Engineer: A loop methionine sits at the heart of this site on our target, a DUF1540 domain-containing protein from Bacillota. The binder is a nanobody, and both chains are numbered sequentially.

Target: MNDLACGVKSCAYNESNCCKREGIKVDGAMAENSASTCCSSFCECGSPRVTSACECEPKRVTNIICDAVKCRYNEDKNCTAKHVDVTGSHAMIASETECATFVGR

Starting binder: QVQLVESGGGLVQAGGSLRLSCAASGSVSSIFVEGWYRQAPGKERELVAAIKVALGTTYYADSVKGRFTISRDNAKNTVYLQMNSLKPEDTAVYYCAAALYGAPSPYWGQGTQVTVSS

Predicted starting complex, target first:
Amino acid sequence: MNDLACGVKSCAYNESNCCKREGIKVDGAMAENSASTCCSSFCECGSPRVTSACECEPKRVTNIICDAVKCRYNEDKNCTAKHVDVTGSHAMIASETECATFVGR
Amino acid sequence: QVQLVESGGGLVQAGGSLRLSCAASGSVSSIFVEGWYRQAPGKERELVAAIKVALGTTYYADSVKGRFTISRDNAKNTVYLQMNSLKPEDTAVYYCAAALYGAPSPYWGQGTQVTVSS
């Protein structure tokens, strides 16, 4: 579980820089820098809420599974960073987002 | 679910240039990063250059910065590596690779040999 600040304003799960999802997935099997990562849990659905059936509290602490194995914070596909920033405020697709906390080993 | 086919390798003298191509087919809409790795004899495979498909953001290894340029033709689903000012230490098998959403490891091409003679 990680302290997550999500700056992706266009994501349907973003509320006040917190994520309404219980966990997110960071892709980046080839990543040697932050730019080659993305949040694959991103969804552009227009409004801040995706469905009326989702009763999600925005959370500062979020579970993060990460395929960017070259990141110093990656331990067995889990993130060990105390604080994680996801950026891409006007992203229209997942690949326009990135994990800004990535640091190469 | 993607196939990557490299071409353009060969033998070139030091100071020369080559352009590698990698054509992608299959589930190409799932690719978010493409790039080139190389492996010289007795060495580990290393990432040389990568491009983020949507944004065009590039990455280069320090050993090739200023000499190599990666680019992508989105209409052809083809990534290129322009290699200028080649050195004997650039001699390696060059592999095209793609990172797909949700895939924990890259997809690989078969590799193309680049040999730079002094």

Analyst: All structures and binding changes here come from computation, not experiment. That methionine, target M30, lies among binder V33, Y37, A97, A99 and P106. Nearby, binder F32 rests against target D27, T37 and C38, while CDR2 and CDR3 reach the helix around target S95.

Engineer: What does K52->T do in CDR2?

Analyst: It is expected to help, and becomes the baseline. The lysine hydrogen-bonds to the backbone of target A35, T37, S95 and T97, whereas threonine only grazes target A35 and S36. However, binder A54 gains contact with target S95 and E96, so the shorter side chain may let the loop settle closer.

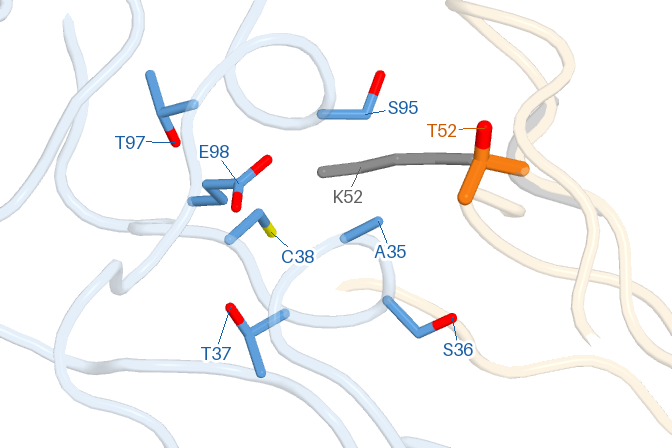
K52->T, with the old side chain gray, the new one orange, and target residues including A35, T37 and S95 blue. Only one of the repeated predictions is pictured each time, with dashes for its possible hydrogen bonds; the text counts only contacts that most of the models share.

Engineer: And A97->L, in CDR3?

Analyst: It is predicted to destabilize the complex greatly. Alanine sits against target M30, and with leucine no reliable binding arrangement emerges. There may be room for little more than a methyl group.

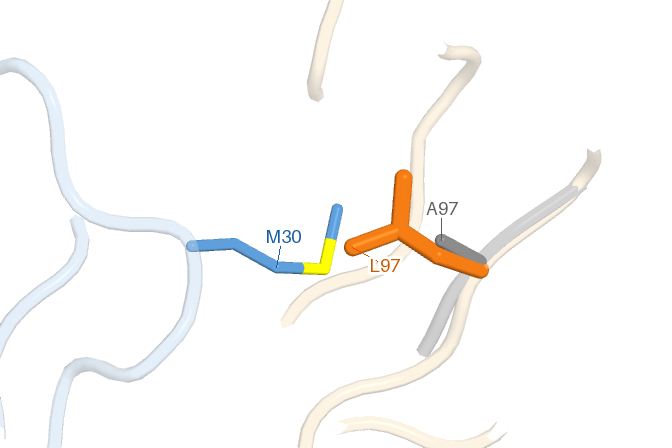
A97->L beside target M30, overlaid on the earlier pose.

Engineer: How about A54->V?

Analyst: That comes out far behind in the prediction. This CDR2 alanine touches target I93, S95 and E96. The valine design has no dependable placement, so crowding by its branched side chain is only an inference.

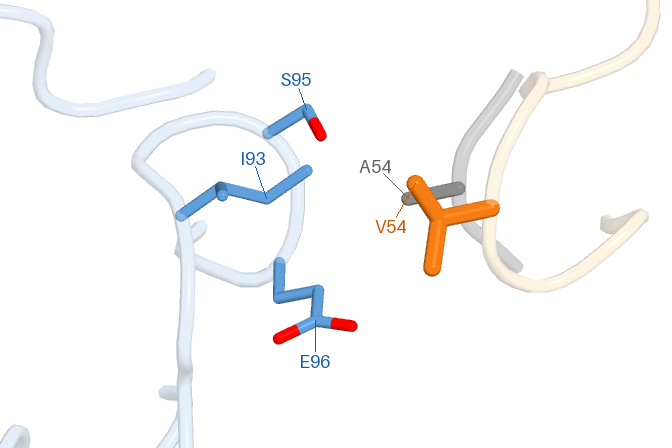
A54->V with target I93, S95 and E96.

Engineer: What happens with F32->Q in CDR1?

Analyst: This design is expected to be a much weaker binder. In the baseline, the ring lies against target D27, C38 and S95. Glutamine leaves the docking uncertain, perhaps because a flexible amide cannot replace that flat, nonpolar surface.

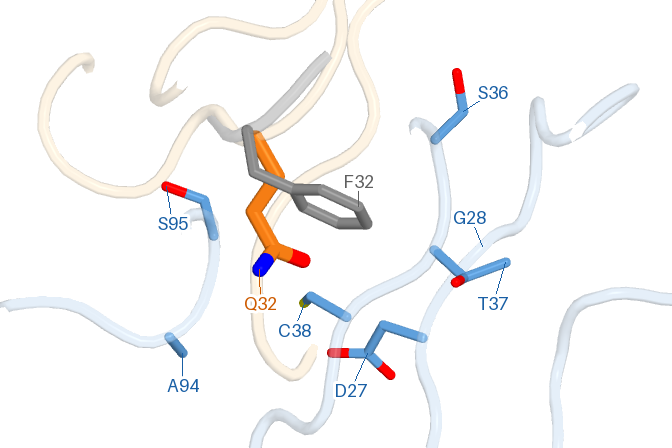
F32->Q overlaid on the earlier pose, near target D27, C38 and S95.

Engineer: What about P104->R?

Analyst: It is predicted to be strongly deleterious. This CDR3 proline only brushes target A29, D67 and K77, yet the arginine design finds no convincing fit. Proline's rigidity may hold the loop in shape.

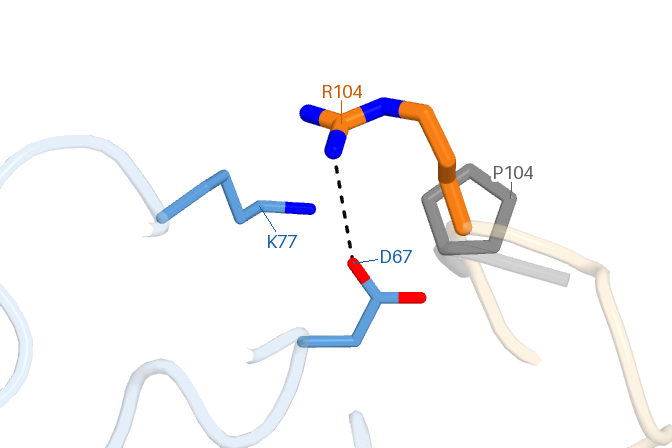
P104->R with target D67 and K77.

Engineer: And T58->Q in CDR2?

Analyst: It is expected to hurt badly. Threonine makes only glancing contact with target N33, and the mutant cannot be placed reliably. The contacts don't explain this loss.

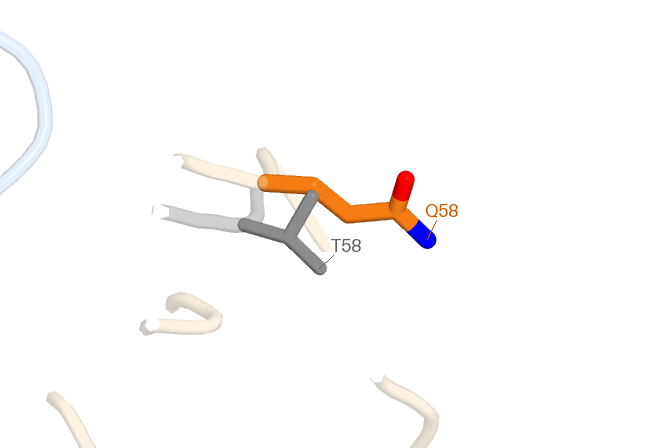
T58->Q, with no target residue close enough to draw.

Engineer: How does E34->T fare in CDR1?

Analyst: It comes out ahead in the prediction and joins K52->T in the baseline. Both side chains just skim target M30, so the contacts offer no explanation. Possibly it helps to remove a charge beside a nonpolar methionine, since charged groups are costly to shield from water.

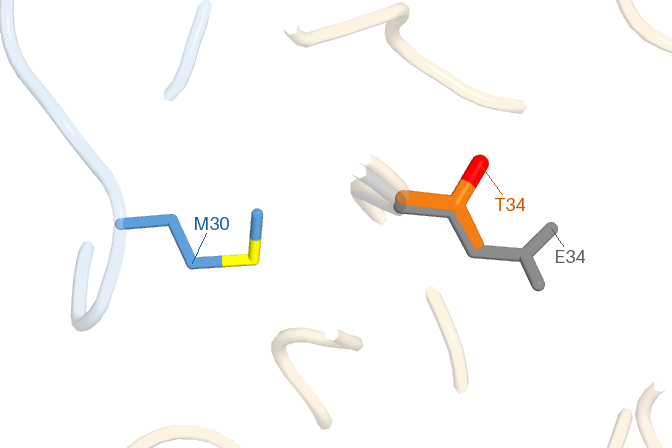
E34->T beside target M30.

Engineer: Back at position 52, what does T52->M do?

Analyst: It is predicted to destabilize the complex severely. Threonine lightly touches target A35 and S36, while methionine yields no trustworthy arrangement. Length alone cannot explain that, since lysine is tolerated. A long side chain may need lysine's hydrogen bonds to compensate for its bulk.

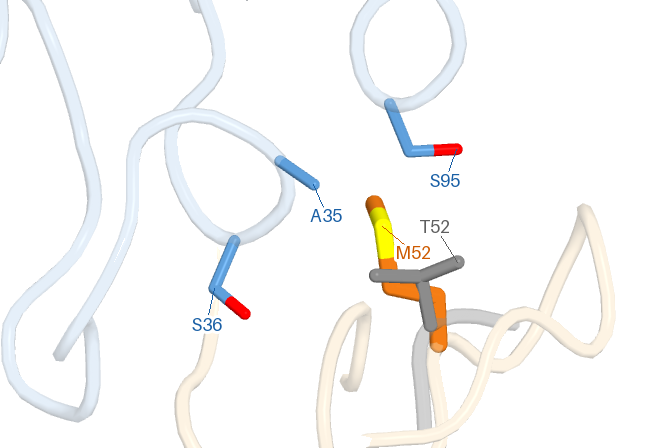
T52->M with target A35, S36 and S95.

Engineer: What about V28->I + A103->R?

Analyst: The pair falls far behind in the prediction. Binder position 28, in CDR1, has no lasting target contact either way, and CDR3 position 103 grazes target A29 and D67 before and after. The contacts don't account for the drop, and neither mutation can be singled out.

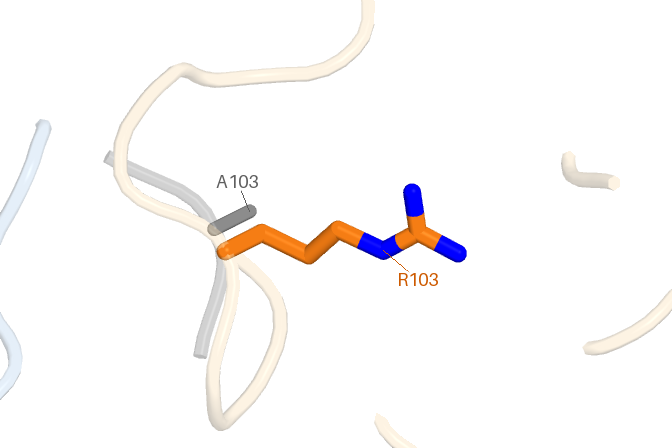
A103->R, with no target residue near enough to show.

Engineer: And F32->Y?

Analyst: Much weaker binding is expected. Tyrosine keeps the ring that meets target D27, C38 and S95, yet the design has no well-defined docking. The added hydroxyl may lack room or a hydrogen-bond partner.

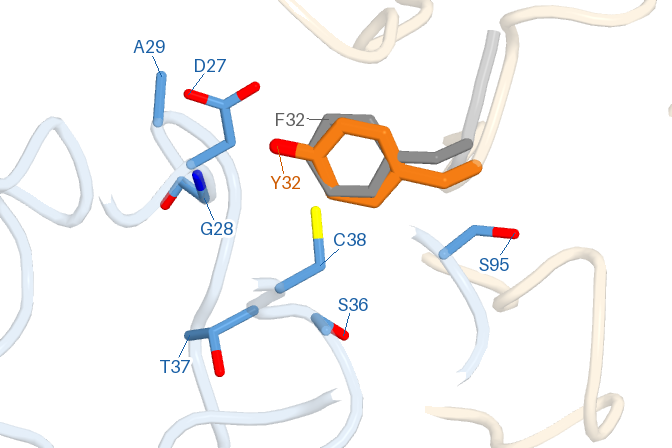
F32->Y with nearby target residues, including D27, C38 and S95.

Engineer: What does Y59->R do?

Analyst: It is predicted to be highly deleterious. This CDR2 tyrosine lies against target E32. Arginine could in principle form a salt bridge there, but no credible complex emerges, suggesting that the ring's surface matters more than an opposite charge.

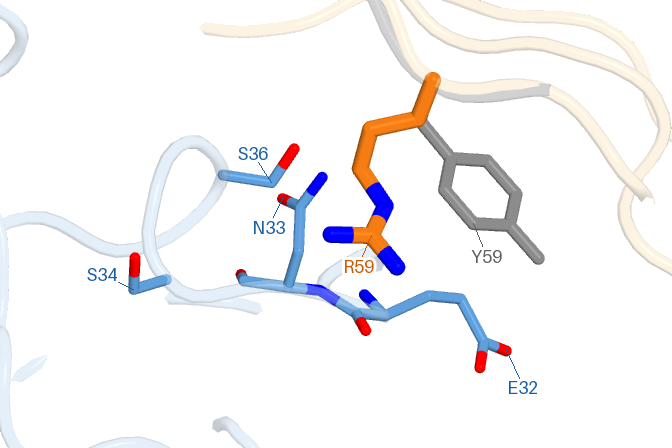
Y59->R overlaid on the earlier pose, with target E32, N33, S34 and S36.

Engineer: How about F32->K + A99->G?

Analyst: Together they are expected to hurt greatly. They remove the ring against target D27, C38 and S95 and a CDR3 methyl group against target M30, leaving the binder's position unresolved. Either loss, or the new charge, could be responsible.

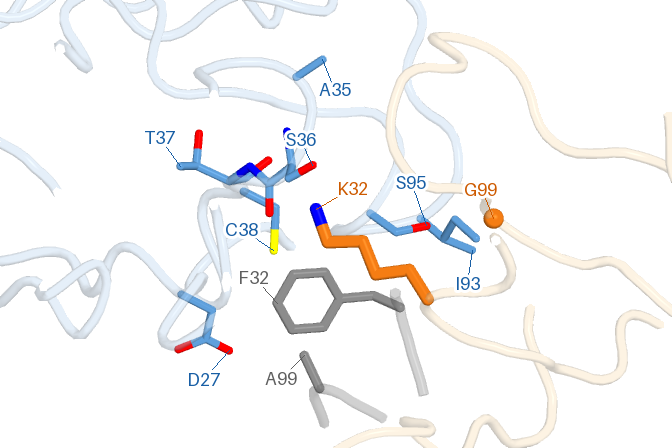
F32->K + A99->G, with target residues including D27, C38 and S95.

Engineer: And F32->L alone?

Analyst: That design trails far behind in the prediction, with no reliable fit. Leucine is nonpolar too, so covering target D27, C38 and S95 seems to depend on phenylalanine's shape as well.

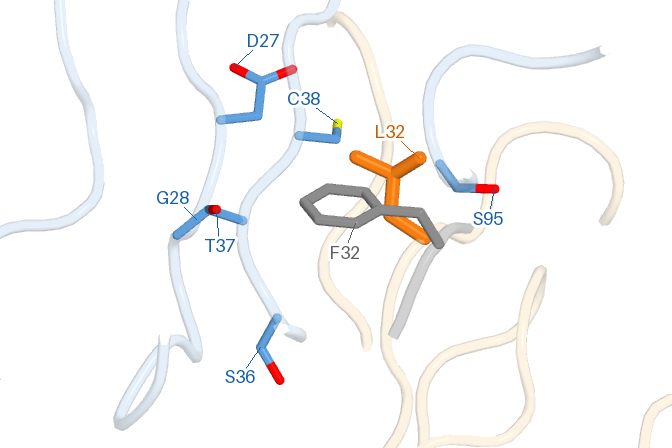
F32->L superimposed on the earlier pose, near target D27, C38 and S95.

Engineer: What happens with L100->K + P106->W in CDR3?

Analyst: They are predicted to destabilize the complex sharply. The leucine grazes target D27, and the proline rests on target A29 and M30. The new contacts are uncertain. Tryptophan might crowd that target loop, but its effect cannot be separated from lysine's.

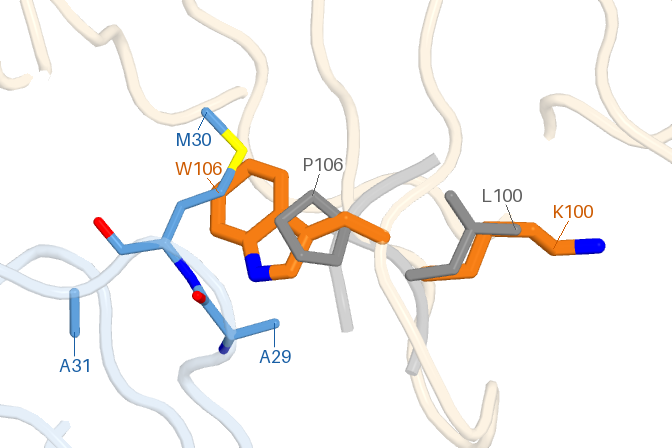
L100->K + P106->W overlaid on the earlier pose, with target A29, M30 and A31.

Engineer: What about A97->W?

Analyst: It is expected to be a far weaker binder, with no settled placement. As with leucine, a larger residue replaces the alanine touching target M30, which supports the idea of a tight space.

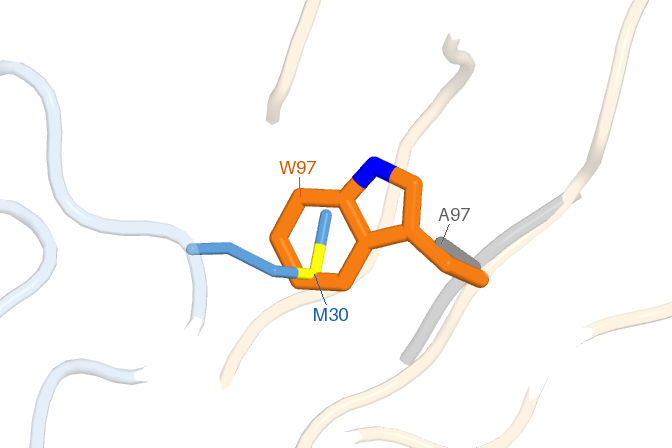
A97->W superimposed on the earlier pose beside target M30.

Engineer: And V33->I + A98->W?

Analyst: The combination is predicted to be very deleterious. The CDR1 valine contacts target M30 and S36, while the CDR3 alanine scarcely reaches that methionine. No dependable structure results. Added bulk from either mutation could disrupt the methionine's pocket.

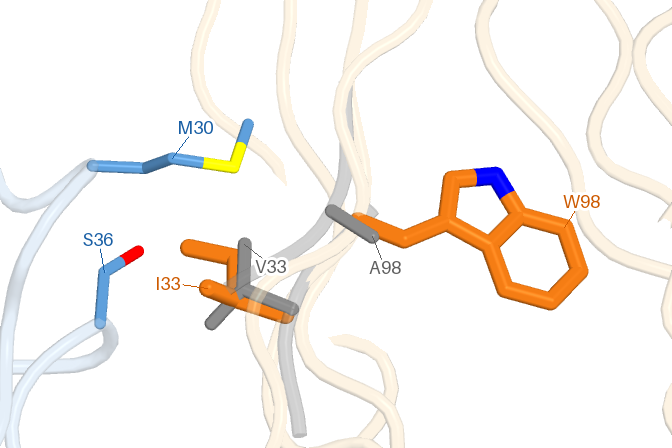
V33->I + A98->W overlaid on the earlier pose, with target M30 and S36.

Engineer: How about L55->F + Y101->I?

Analyst: This design is expected to be a stronger binder, and both mutations enter the baseline. In CDR2, phenylalanine keeps leucine's contact with target E96. In CDR3, isoleucine gives up tyrosine's hydrogen bonds to target S95 and its contacts with target C38 and A94, lying against target S40 and S95 instead. Binder F32 gains target T37 and binder T52 closes on target A35, while binder A54 loses target S95. Better packing may outweigh the lost bonds, though neither mutation can take the credit alone.

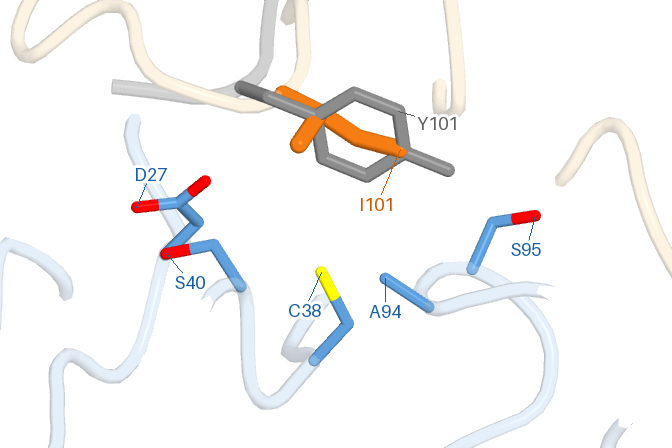
Y101->I with target D27, C38, S40, A94 and S95.

Engineer: What does F32->I do on that baseline?

Analyst: It is expected to hurt considerably. Phenylalanine spans target D27, T37, C38 and S95, but isoleucine retains only C38. The smaller, branched side chain apparently cannot bridge the patch.

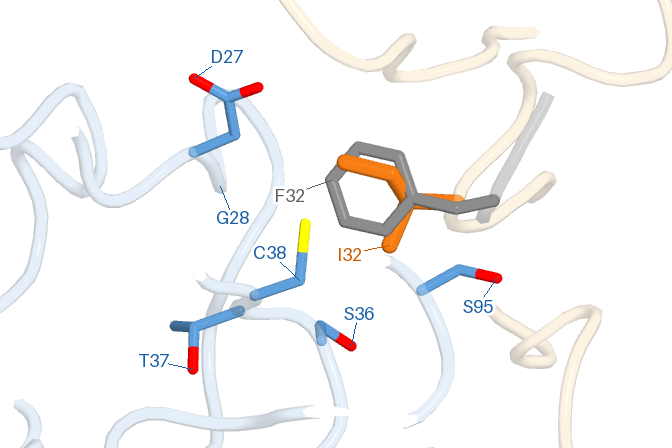
F32->I with target residues including D27, T37, C38 and S95.

Engineer: And G35->N in CDR1?

Analyst: It comes out far behind in the prediction. Asparagine presses against target M30, which glycine hardly reaches, and binder A54 gains target E96. But binder Y37 and A97 lose the methionine, and binder Y59 loses target E32. The new side chain seems to displace existing contacts.

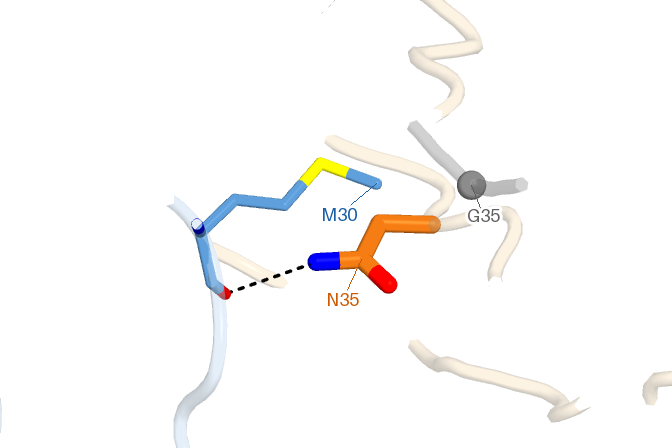
G35->N beside target M30.

Engineer: Which design is best overall?

Analyst: The one carrying K52->T + E34->T + L55->F + Y101->I. It is expected to be a much stronger binder than the start, although confidence in its modelled interface is moderate.

Final binder: QVQLVESGGGLVQAGGSLRLSCAASGSVSSIFVTGWYRQAPGKERELVAAITVAFGTTYYADSVKGRFTISRDNAKNTVYLQMNSLKPEDTAVYYCAAALIGAPSPYWGQGTQVTVSS

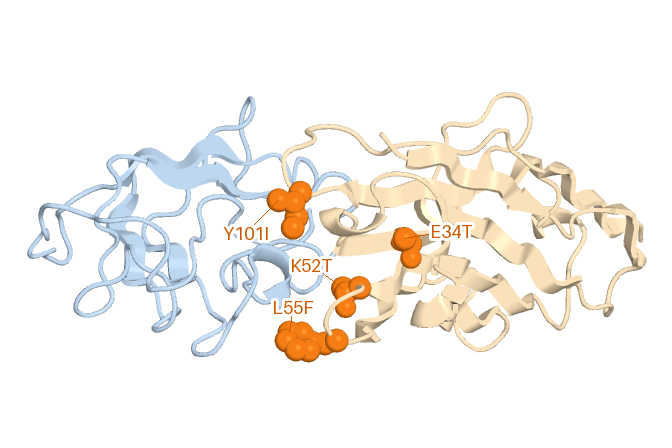
The final complex, with the target pale blue, the binder pale orange and the mutated side chains as orange spheres.

Engineer: So what does this target want from a binder?

Analyst: The predictions favor a snug, nonpolar pocket for target M30, formed by binder V33, Y37, A97, A99 and P106, with positions 35 and 97 kept small and uncharged threonine at 34. At binder position 32 they favor phenylalanine over glutamine, tyrosine, leucine and isoleucine.

Around that core, they favor keeping binder L47 and Y59 against target E32, a compact threonine at binder position 52 beside target A35, and the backbone hydrogen bond from binder G102 to target D27. Nonpolar binder F55 and I101, judged only as a pair, suit the helix at target S95 and E96.

They argue against extra bulk around the methionine or at binder A54, and against assuming that lightly touching residues, such as binder T58 and P104, are free to change.